Target: lipocalin-like protein from Epilithonimonas arachidiradicis

Target sequence: MKKLILFALASLSIISCRKDDDESQATIVGTWKIDKHITRYGNGSTVTDVLDDCEIKTNITFSNDGTVSSVGYFKSDESSTNCQIHNSKGTYDYQESNKTITLLLEEEGVTTAEVENLTSNHLTLVAMQHDFDGDGTDDKLIRIFKK

Starting nanobody, numbered sequentially along the chain: DVQLVESGGGLVQAGGSLRVSCAASGRTLSSFTNGWFRQAPGKEREFVAAIRRNGGLTYYADSVKGRFTISRDSAKNTVYLQMNSLKPEDTAVYYCAAGYDLPLRSLRAERYYHYWGQGTQVTVSS

Co-folded model of the target and the binder:
Amino acid sequence: MKKLILFALASLSIISCRKDDDESQATIVGTWKIDKHITRYGNGSTVTDVLDDCEIKTNITFSNDGTVSSVGYFKSDESSTNCQIHNSKGTYDYQESNKTITLLLEEEGVTTAEVENLTSNHLTLVAMQHDFDGDGTDDKLIRIFKK
Amino acid sequence: DVQLVESGGGLVQAGGSLRVSCAASGRTLSSFTNGWFRQAPGKEREFVAAIRRNGGLTYYADSVKGRFTISRDSAKNTVYLQMNSLKPEDTAVYYCAAGYDLPLRSLRAERYYHYWGQGTQVTVSS
């Protein structure tokens, strides 16, 4: 087995030759920690889900070779103080021109999301879009990640 | 998108058992947190049970804990609610629901579930 571990960069090291401190050179590659779950309704109002002290540790890693992995943390019930861990892995395809990422996760199947914002330290995904409250206007399920 | 159809409701005597089912079409149920809610006449719809997308952990309302079991059969794209030791208070319309990737504090609240079935009646006679 290739013991992997290799990795990581997240750090931005050196700048592109074209521009200055663009230490904000944005790339989807790296490890992203979940920050917020938000529902944005068609009328512009938002609701932020409360993540507990296990769920906030959840992270997703996009690798240069097109693989993706995630580590989910969750409680077995509301009174638990310990986090159970669920690992997931698969492949991804990020289409920068369309700002669309497609994940194929082994246990969860195919998911496609819009990349609404990508900076050197924040990633905002529209994970699903549908008229959830029945008012005729689509609502968005948003996941915000940080490095 | 996703269509949910409940079945298996009916009349049962107190102390008895019943299993209701929720078959889905369109998308795989294992991509969602799946929930069961119920509404008794004149009451607000209330949370009964949920099974998470990740890891398959299950959660229950206190009033049903120990008596009800939620499960999911991915091959049949179906979620089940096994109801044992039924009481007249369990009489309600039972609704299947699906929500995307719901955190623990949201999975008990119906407003976070995106897809709903039309419900199946369960009546428990004394």
């Amino acid at each position: 087995m290739k013991k992997l571990i290799l990795f990581a960069l997240a750090s931005l090291s050196i700048i592109s030759c074209r521009k200055d401190d663009d230490e904000s050179q944005a790339t989807i590659v790296g490890t992203w920690k979940i920050d917020k779950h938000i529902t944005r309704y068609g009328n512009g109002s938002t609701v932020t889900d409360v993540l507990d002290d296990c769920e906030i540790k959840t992270n997703i890693t996009f690798s240069n070779d097109g693989t993706v992995s995630s580590v989910g943390y969750f409680k077995s019930d509301e009174s638990s103080t310990n986090c159970q861990i669920h690992n997931s892995k698969g492949t991804y395809d990020y289409q920068e021109s369309n700002k669309t990422i497609t994940l194929l996760l082994e246990e969860e199947g195919v998911t496609t999301a819009e990349v609404e914002n990508l900076t050197s330290n924040h990633l905002t995904l529209v994970a699903m879009q549908h008229d959830f409250d029945g008012d005729g206007t689509d609502d968005k399920l948003i996941r915000i990640f940080k490095k | 998108d996703v269509q949910l159809v409940e079945s298996g409701g009916g009349l049962v005597q107190a102390g008895g058992s019943l299993r209701v089912s929720c078959a889905a079409s369109g998308r795989t149920l294992s991509s969602f947190t799946n929930g069961w809610f119920r509404q008794a006449p004149g009451k607000e719809r209330e949370f009964v049970a949920a099974i998470r997308r990740n890891g398959g952990l299950t959660y229950y309302a206190d009033s049903v804990k120990g008596r009800f079991t939620i499960s999911r059969d991915s091959a049949k794209n179906t979620v089940y609610l096994q109801m044992n030791s039924l009481k007249p208070e369990d009489t309600a319309v039972y609704y299947c629901a699906a929500g995307y990737d719901l955190p623990l504090r949201s999975l008990r609240a119906e407003r976070y579930y995106h897809y709903w079935g039309q419900g199946t009646q369960v009546t428990v006679s004394s």

All structures and binding effects described here are computed predictions, not measurements.

## Candidate 1

Is binding predicted to be preserved in the nanobody's Y112P variant?

Result: Preserved and improved. Y112, in CDR3, rests against target D49, whereas proline makes no lasting contact, so the contacts do not explain the gain. This variant becomes the incumbent, the best design so far and the basis for further substitutions.

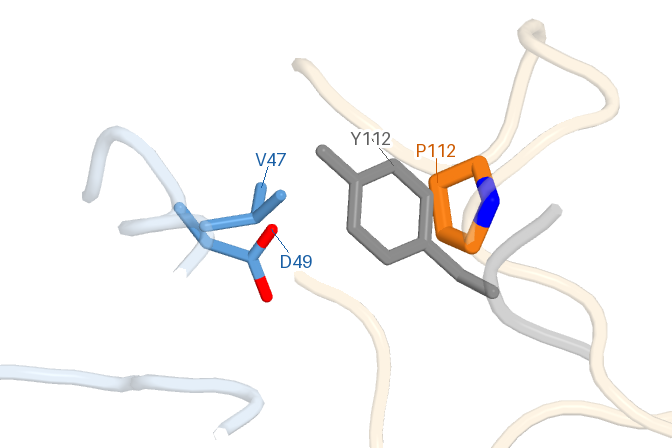
Y112P near target V47 and D49, with the old side chain gray, the new one orange and target residues blue. These views use one predicted model apiece and draw its polar contacts as dashes; the text follows the consensus of the predictions, so the two can differ.

## Candidate 2

Would P103D be a step backward in predicted binding?

Result: Yes, a large one. P103 in CDR3 lies against target D49 and L51, and with aspartate no reliable binding arrangement emerges. A negative charge is probably unwelcome beside an acidic residue and a hydrophobic one. Proline stays.

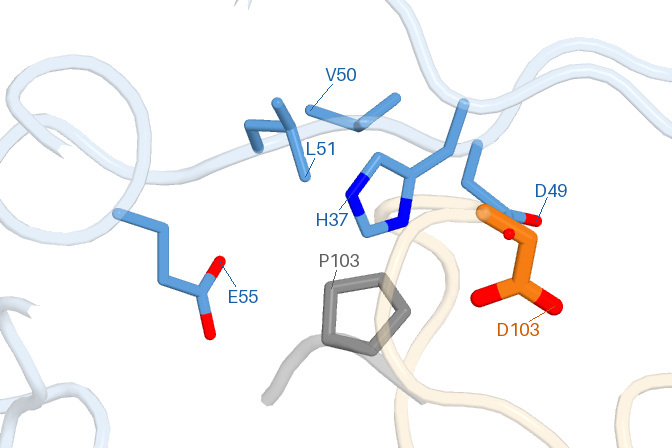
P103D with target H37, D49, V50, L51 and E55.

## Candidate 3

Statement: Y59I/Y100K would impair predicted recognition of the target. True?

Result: True, severely, and the pair is dropped. Y59 in CDR2 hydrogen-bonds to the target's K75 backbone, which an isoleucine side chain cannot do. Y100 in CDR3 sits against target A127, M128, L141 and R143, where lysine would bring positive charge to a largely hydrophobic patch beside an arginine. Either could explain why the variant has no dependable placement.

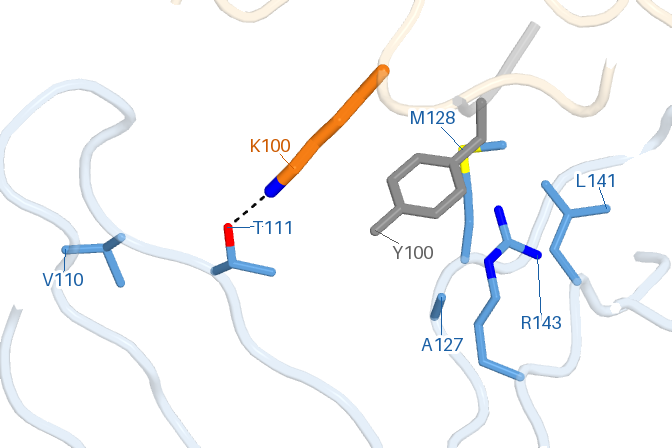
Y100K with target A127, M128, L141 and R143.

## Candidate 4

Does L102Y/R105L improve predicted binding?

Result: No, it makes binding much worse. In the incumbent's CDR3, L102 has no persistent contact and R105 touches target V50. The variant docks differently, with Y102 against target F74 and H86, L105 against target E108, and both backbones hydrogen-bonded to target R143. These contacts apparently cannot replace the original arrangement, which is retained.

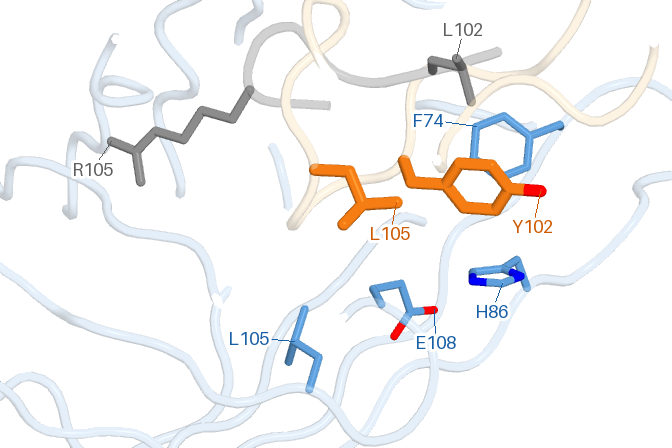
L102Y/R105L with target F74, H86, L105 and E108.

## Candidate 5

Does R52H/Y100F/Y115R compromise recognition in the model?

Result: Yes, badly, so none is kept. R52 in CDR2 forms a salt bridge with target E55, which the shorter, mostly neutral histidine is unlikely to sustain. F100 retains a ring for the target's M128 patch, while R115 removes the CDR3 ring lying against target H130 and F132. No convincing complex emerges, and the three effects cannot be separated.

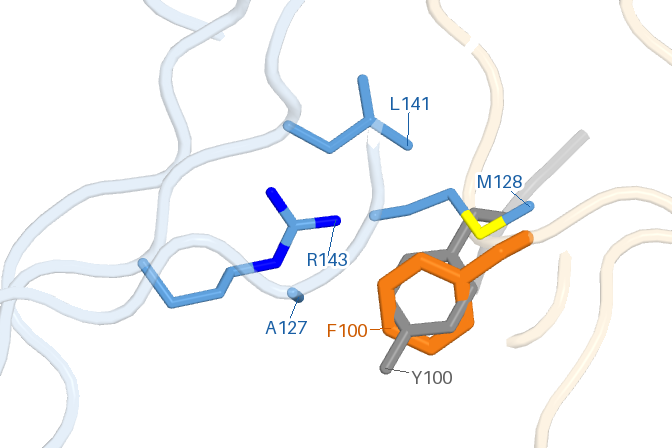
Y100F with target A127, M128, L141 and R143.

## Candidate 6

Is predicted binding preserved in the S106T/R111K/Y115G variant?

Result: No, it is greatly reduced, and the incumbent stands. Within CDR3, T106 grazes target D49 as serine does, and K111 brushes target F132 where arginine has no stable partner. G115 gives up the contacts with target H130 and F132. The nanobody shifts, losing R53's salt bridge to target E108, Y100's packing against target R143 and H114's against target L141. Removing the ring is a plausible cause, though it is not tested alone.

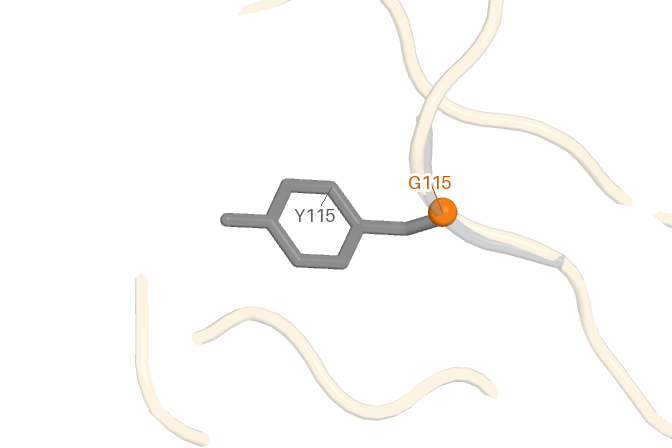
Y115G, with no target residue near enough to draw.

## Candidate 7

Would F32L/L57I/R105L be a step backward in the prediction?

Result: Yes, binding worsens sharply, and all three are discarded. F32 in CDR1 meets target M128, L57 in CDR2 meets target F74 and Q84, and R105 meets target V50. The variant cannot be placed with confidence. R105L also appears in candidate 4, which makes it a suspect without establishing blame.

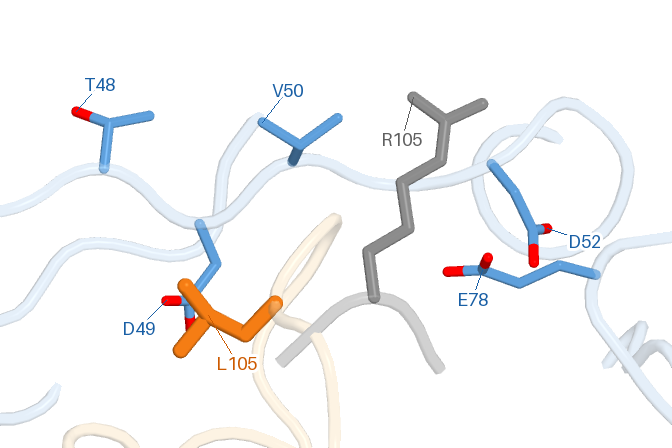
R105L with target D49, V50, D52 and E78.

## Candidate 8

Statement: G55Y/L57D would impair modelled recognition. True?

Result: True, and by a wide margin. G55 in CDR2 only skims target H86 and may leave little room for tyrosine. Aspartate at 57 would put a charge where leucine covers the target's F74 ring. Either could account for the lack of a credible complex, and neither is kept.

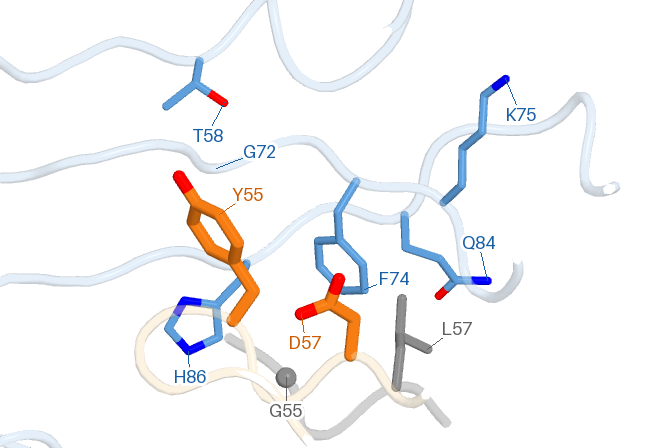
G55Y/L57D with target F74, Q84 and H86.

## Candidate 9

Does R52L/R105I/P112Y improve predicted binding?

Result: No, binding is far worse, with no trustworthy placement. Leucine cannot form R52's salt bridge to target E55, isoleucine replaces the arginine at target V50, and P112Y undoes the earlier gain. Losing two positive charges near an acidic surface may contribute. The incumbent remains.

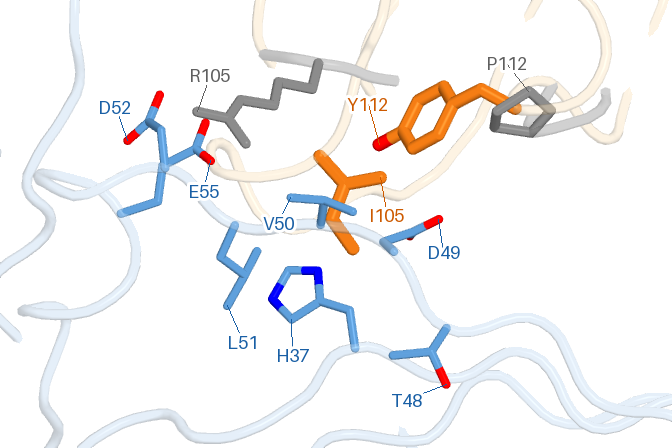
R105I/P112Y with target D49, V50, D52 and E55.

## Candidate 10

Is L104Y/R111K expected to compromise recognition?

Result: Yes, recognition is weaker. Tyrosine at 104 in CDR3 preserves the backbone hydrogen bond to target E55 and the packing against target D77 and E78. It adds a hydrogen bond to E78's backbone but loses leucine's contact with target K75. K111 only grazes target Y41. Leucine may fit this spot better, although the lysine could also be responsible. Both are set aside.

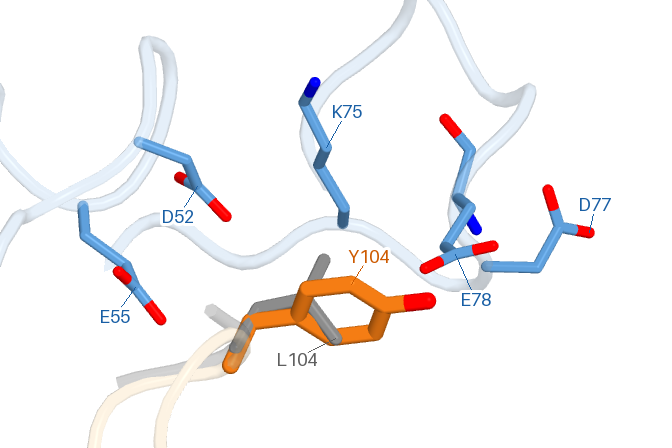
L104Y with target E55, K75, D77 and E78.

## Candidate 11

Is predicted binding preserved in the L57V/Y100F variant?

Result: Preserved and improved, making this the incumbent. V57 stays on target F74 and trades Q84 for H86. F100 keeps target M128 and L141, leaves A127 and R143, and reaches T39, F132, D139 and K140. Without the hydroxyl, the ring may settle more easily among hydrophobic side chains. Elsewhere, R111 gains a salt bridge to target D49 and Y59 reaches target D77, while R52 loses its contact with target F74 and L104 its contact with D77. Neither substitution can claim sole credit, but Y100F, also present in candidate 5, is evidently acceptable here.

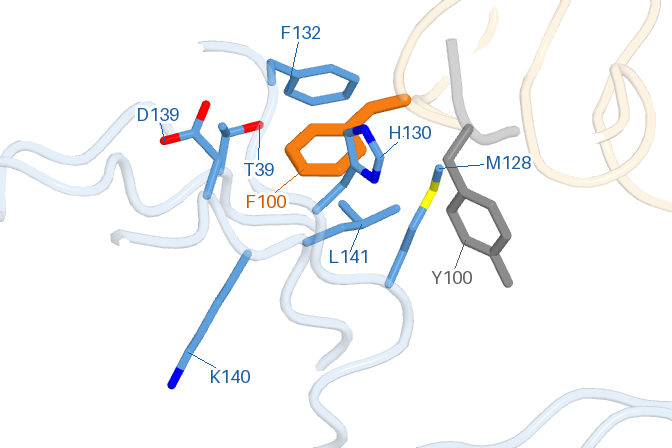
Y100F with target T39, M128, F132 and L141.

## Candidate 12

Would N54S/V57F/P103T be a step backward in predicted binding?

Result: No, a step forward, and all three are carried on. In CDR2, S54 hydrogen-bonds to target E108, which asparagine merely touches, and also meets target F74. F57 spans target F74, Q84 and H86, plausibly because a broad ring suits this aromatic patch. T103 keeps target H37 and D49 but releases V50 and L51; unlike aspartate, it adds no charge.

The nanobody shifts, bringing S31 into a hydrogen bond with the target's E108 backbone, R53 against E108 and R52 back against target F74. R111 loses its contacts with target V47 and D49. The gain belongs to the combination.

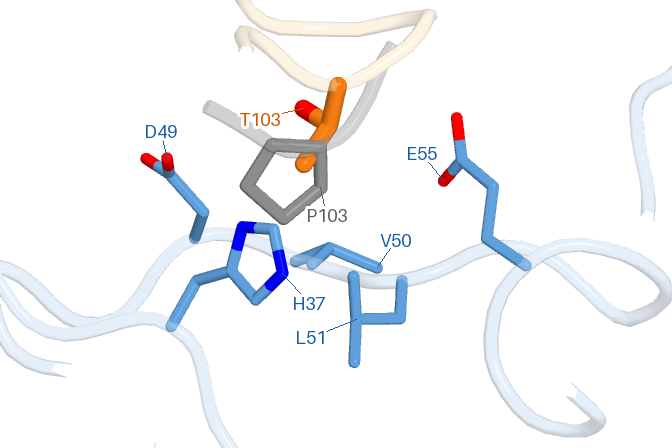
P103T with target H37, D49, V50 and L51.

## Candidate 13

Statement: R27L/S31K/P112W would impair predicted recognition. True?

Result: Not true; recognition stays about level. In CDR1, L27 loses arginine's faint contact with target M128, and the hydrogen bond from position 31 moves from the target's E108 backbone to that of V110. W112 adds packing against target V47 and D49. T103 gains target V50 and a backbone hydrogen bond to D49 but loses H37, while R53 loses its packing against target E108 and R111 its hydrogen bond to target Y41. Gains and losses seem to cancel, and the incumbent stays.

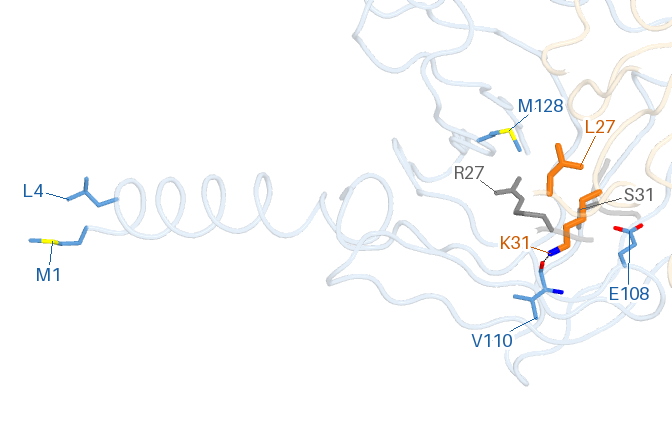
R27L/S31K with target E108, V110 and M128.

## Candidate 14

Does Y59N improve predicted binding?

Result: No, it makes binding much worse. Y59 hydrogen-bonds to the target's K75 backbone and lies against S76 and D77. With asparagine the nanobody binds in another arrangement, where N59 scarcely reaches target E107. This lone substitution suggests that polarity is not enough without tyrosine's reach and ring. Tyrosine stays.

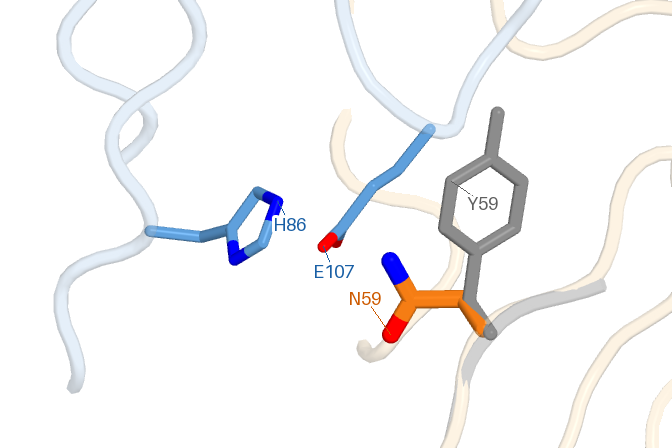
Y59N with target H86 and E107.

## Candidate 15

Does F57V/R111F compromise modelled recognition?

Result: Yes, heavily, leaving no reliable complex. Valine shrinks the side chain covering target F74, Q84 and H86, and phenylalanine cannot supply R111's hydrogen bond to target Y41. Valine serves in candidate 11, which points toward R111F, but the surrounding residues have since changed. Neither substitution is kept.

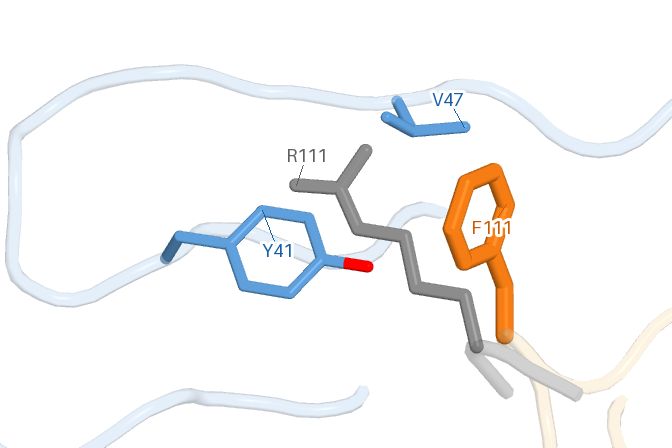
R111F with target Y41 and V47.

## The design and its target

Candidate 12 is the best overall. It carries N54S/L57F/Y100F/P103T/Y112P and is predicted to bind far better than the starting nanobody, with a confidently modelled interface.

Final sequence: DVQLVESGGGLVQAGGSLRVSCAASGRTLSSFTNGWFRQAPGKEREFVAAIRRSGGFTYYADSVKGRFTISRDSAKNTVYLQMNSLKPEDTAVYYCAAGFDLTLRSLRAERPYHYWGQGTQVTVSS

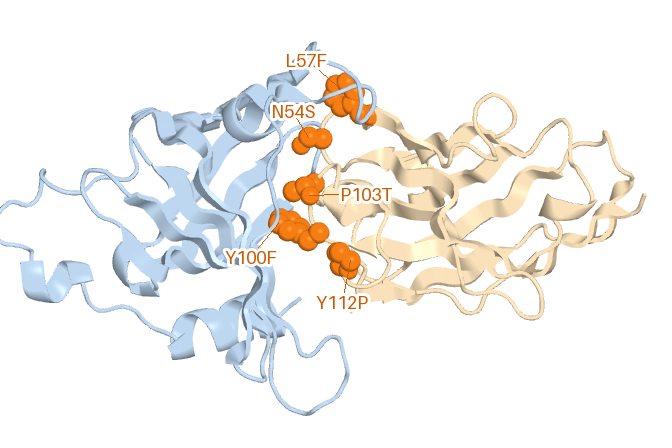
The final complex, with the target pale blue, the nanobody pale orange and side chains differing from the start as orange spheres.

The predictions favor aromatic or hydrophobic side chains on two patches. Binder F100 lies against target T111, A127, M128, L141 and R143, with a backbone hydrogen bond to R143, flanked by binder F32 on M128 and binder H114 and Y115 on F132. Binder F57 covers target F74, Q84 and H86.

Around these patches, the favored design offers charged and hydrogen-bonding partners. Its R52 and R108 form salt bridges with target E55 and E78, its S54 bonds to target E108, and its R111 to target Y41. It also keeps L104, whose backbone bonds to target E55, and R105 against target V50. Single substitutions give the firmest preferences: tyrosine over asparagine at 59, beside the target's K75 backbone, and proline over tyrosine at 112.

The predictions argue against aspartate at 103, near target D49, where uncharged proline or threonine is accommodated. More tentatively, since these changes occur only in combinations, they discourage charge at 57 or 100 and replacing the binder's R52, R105, R111 or Y115.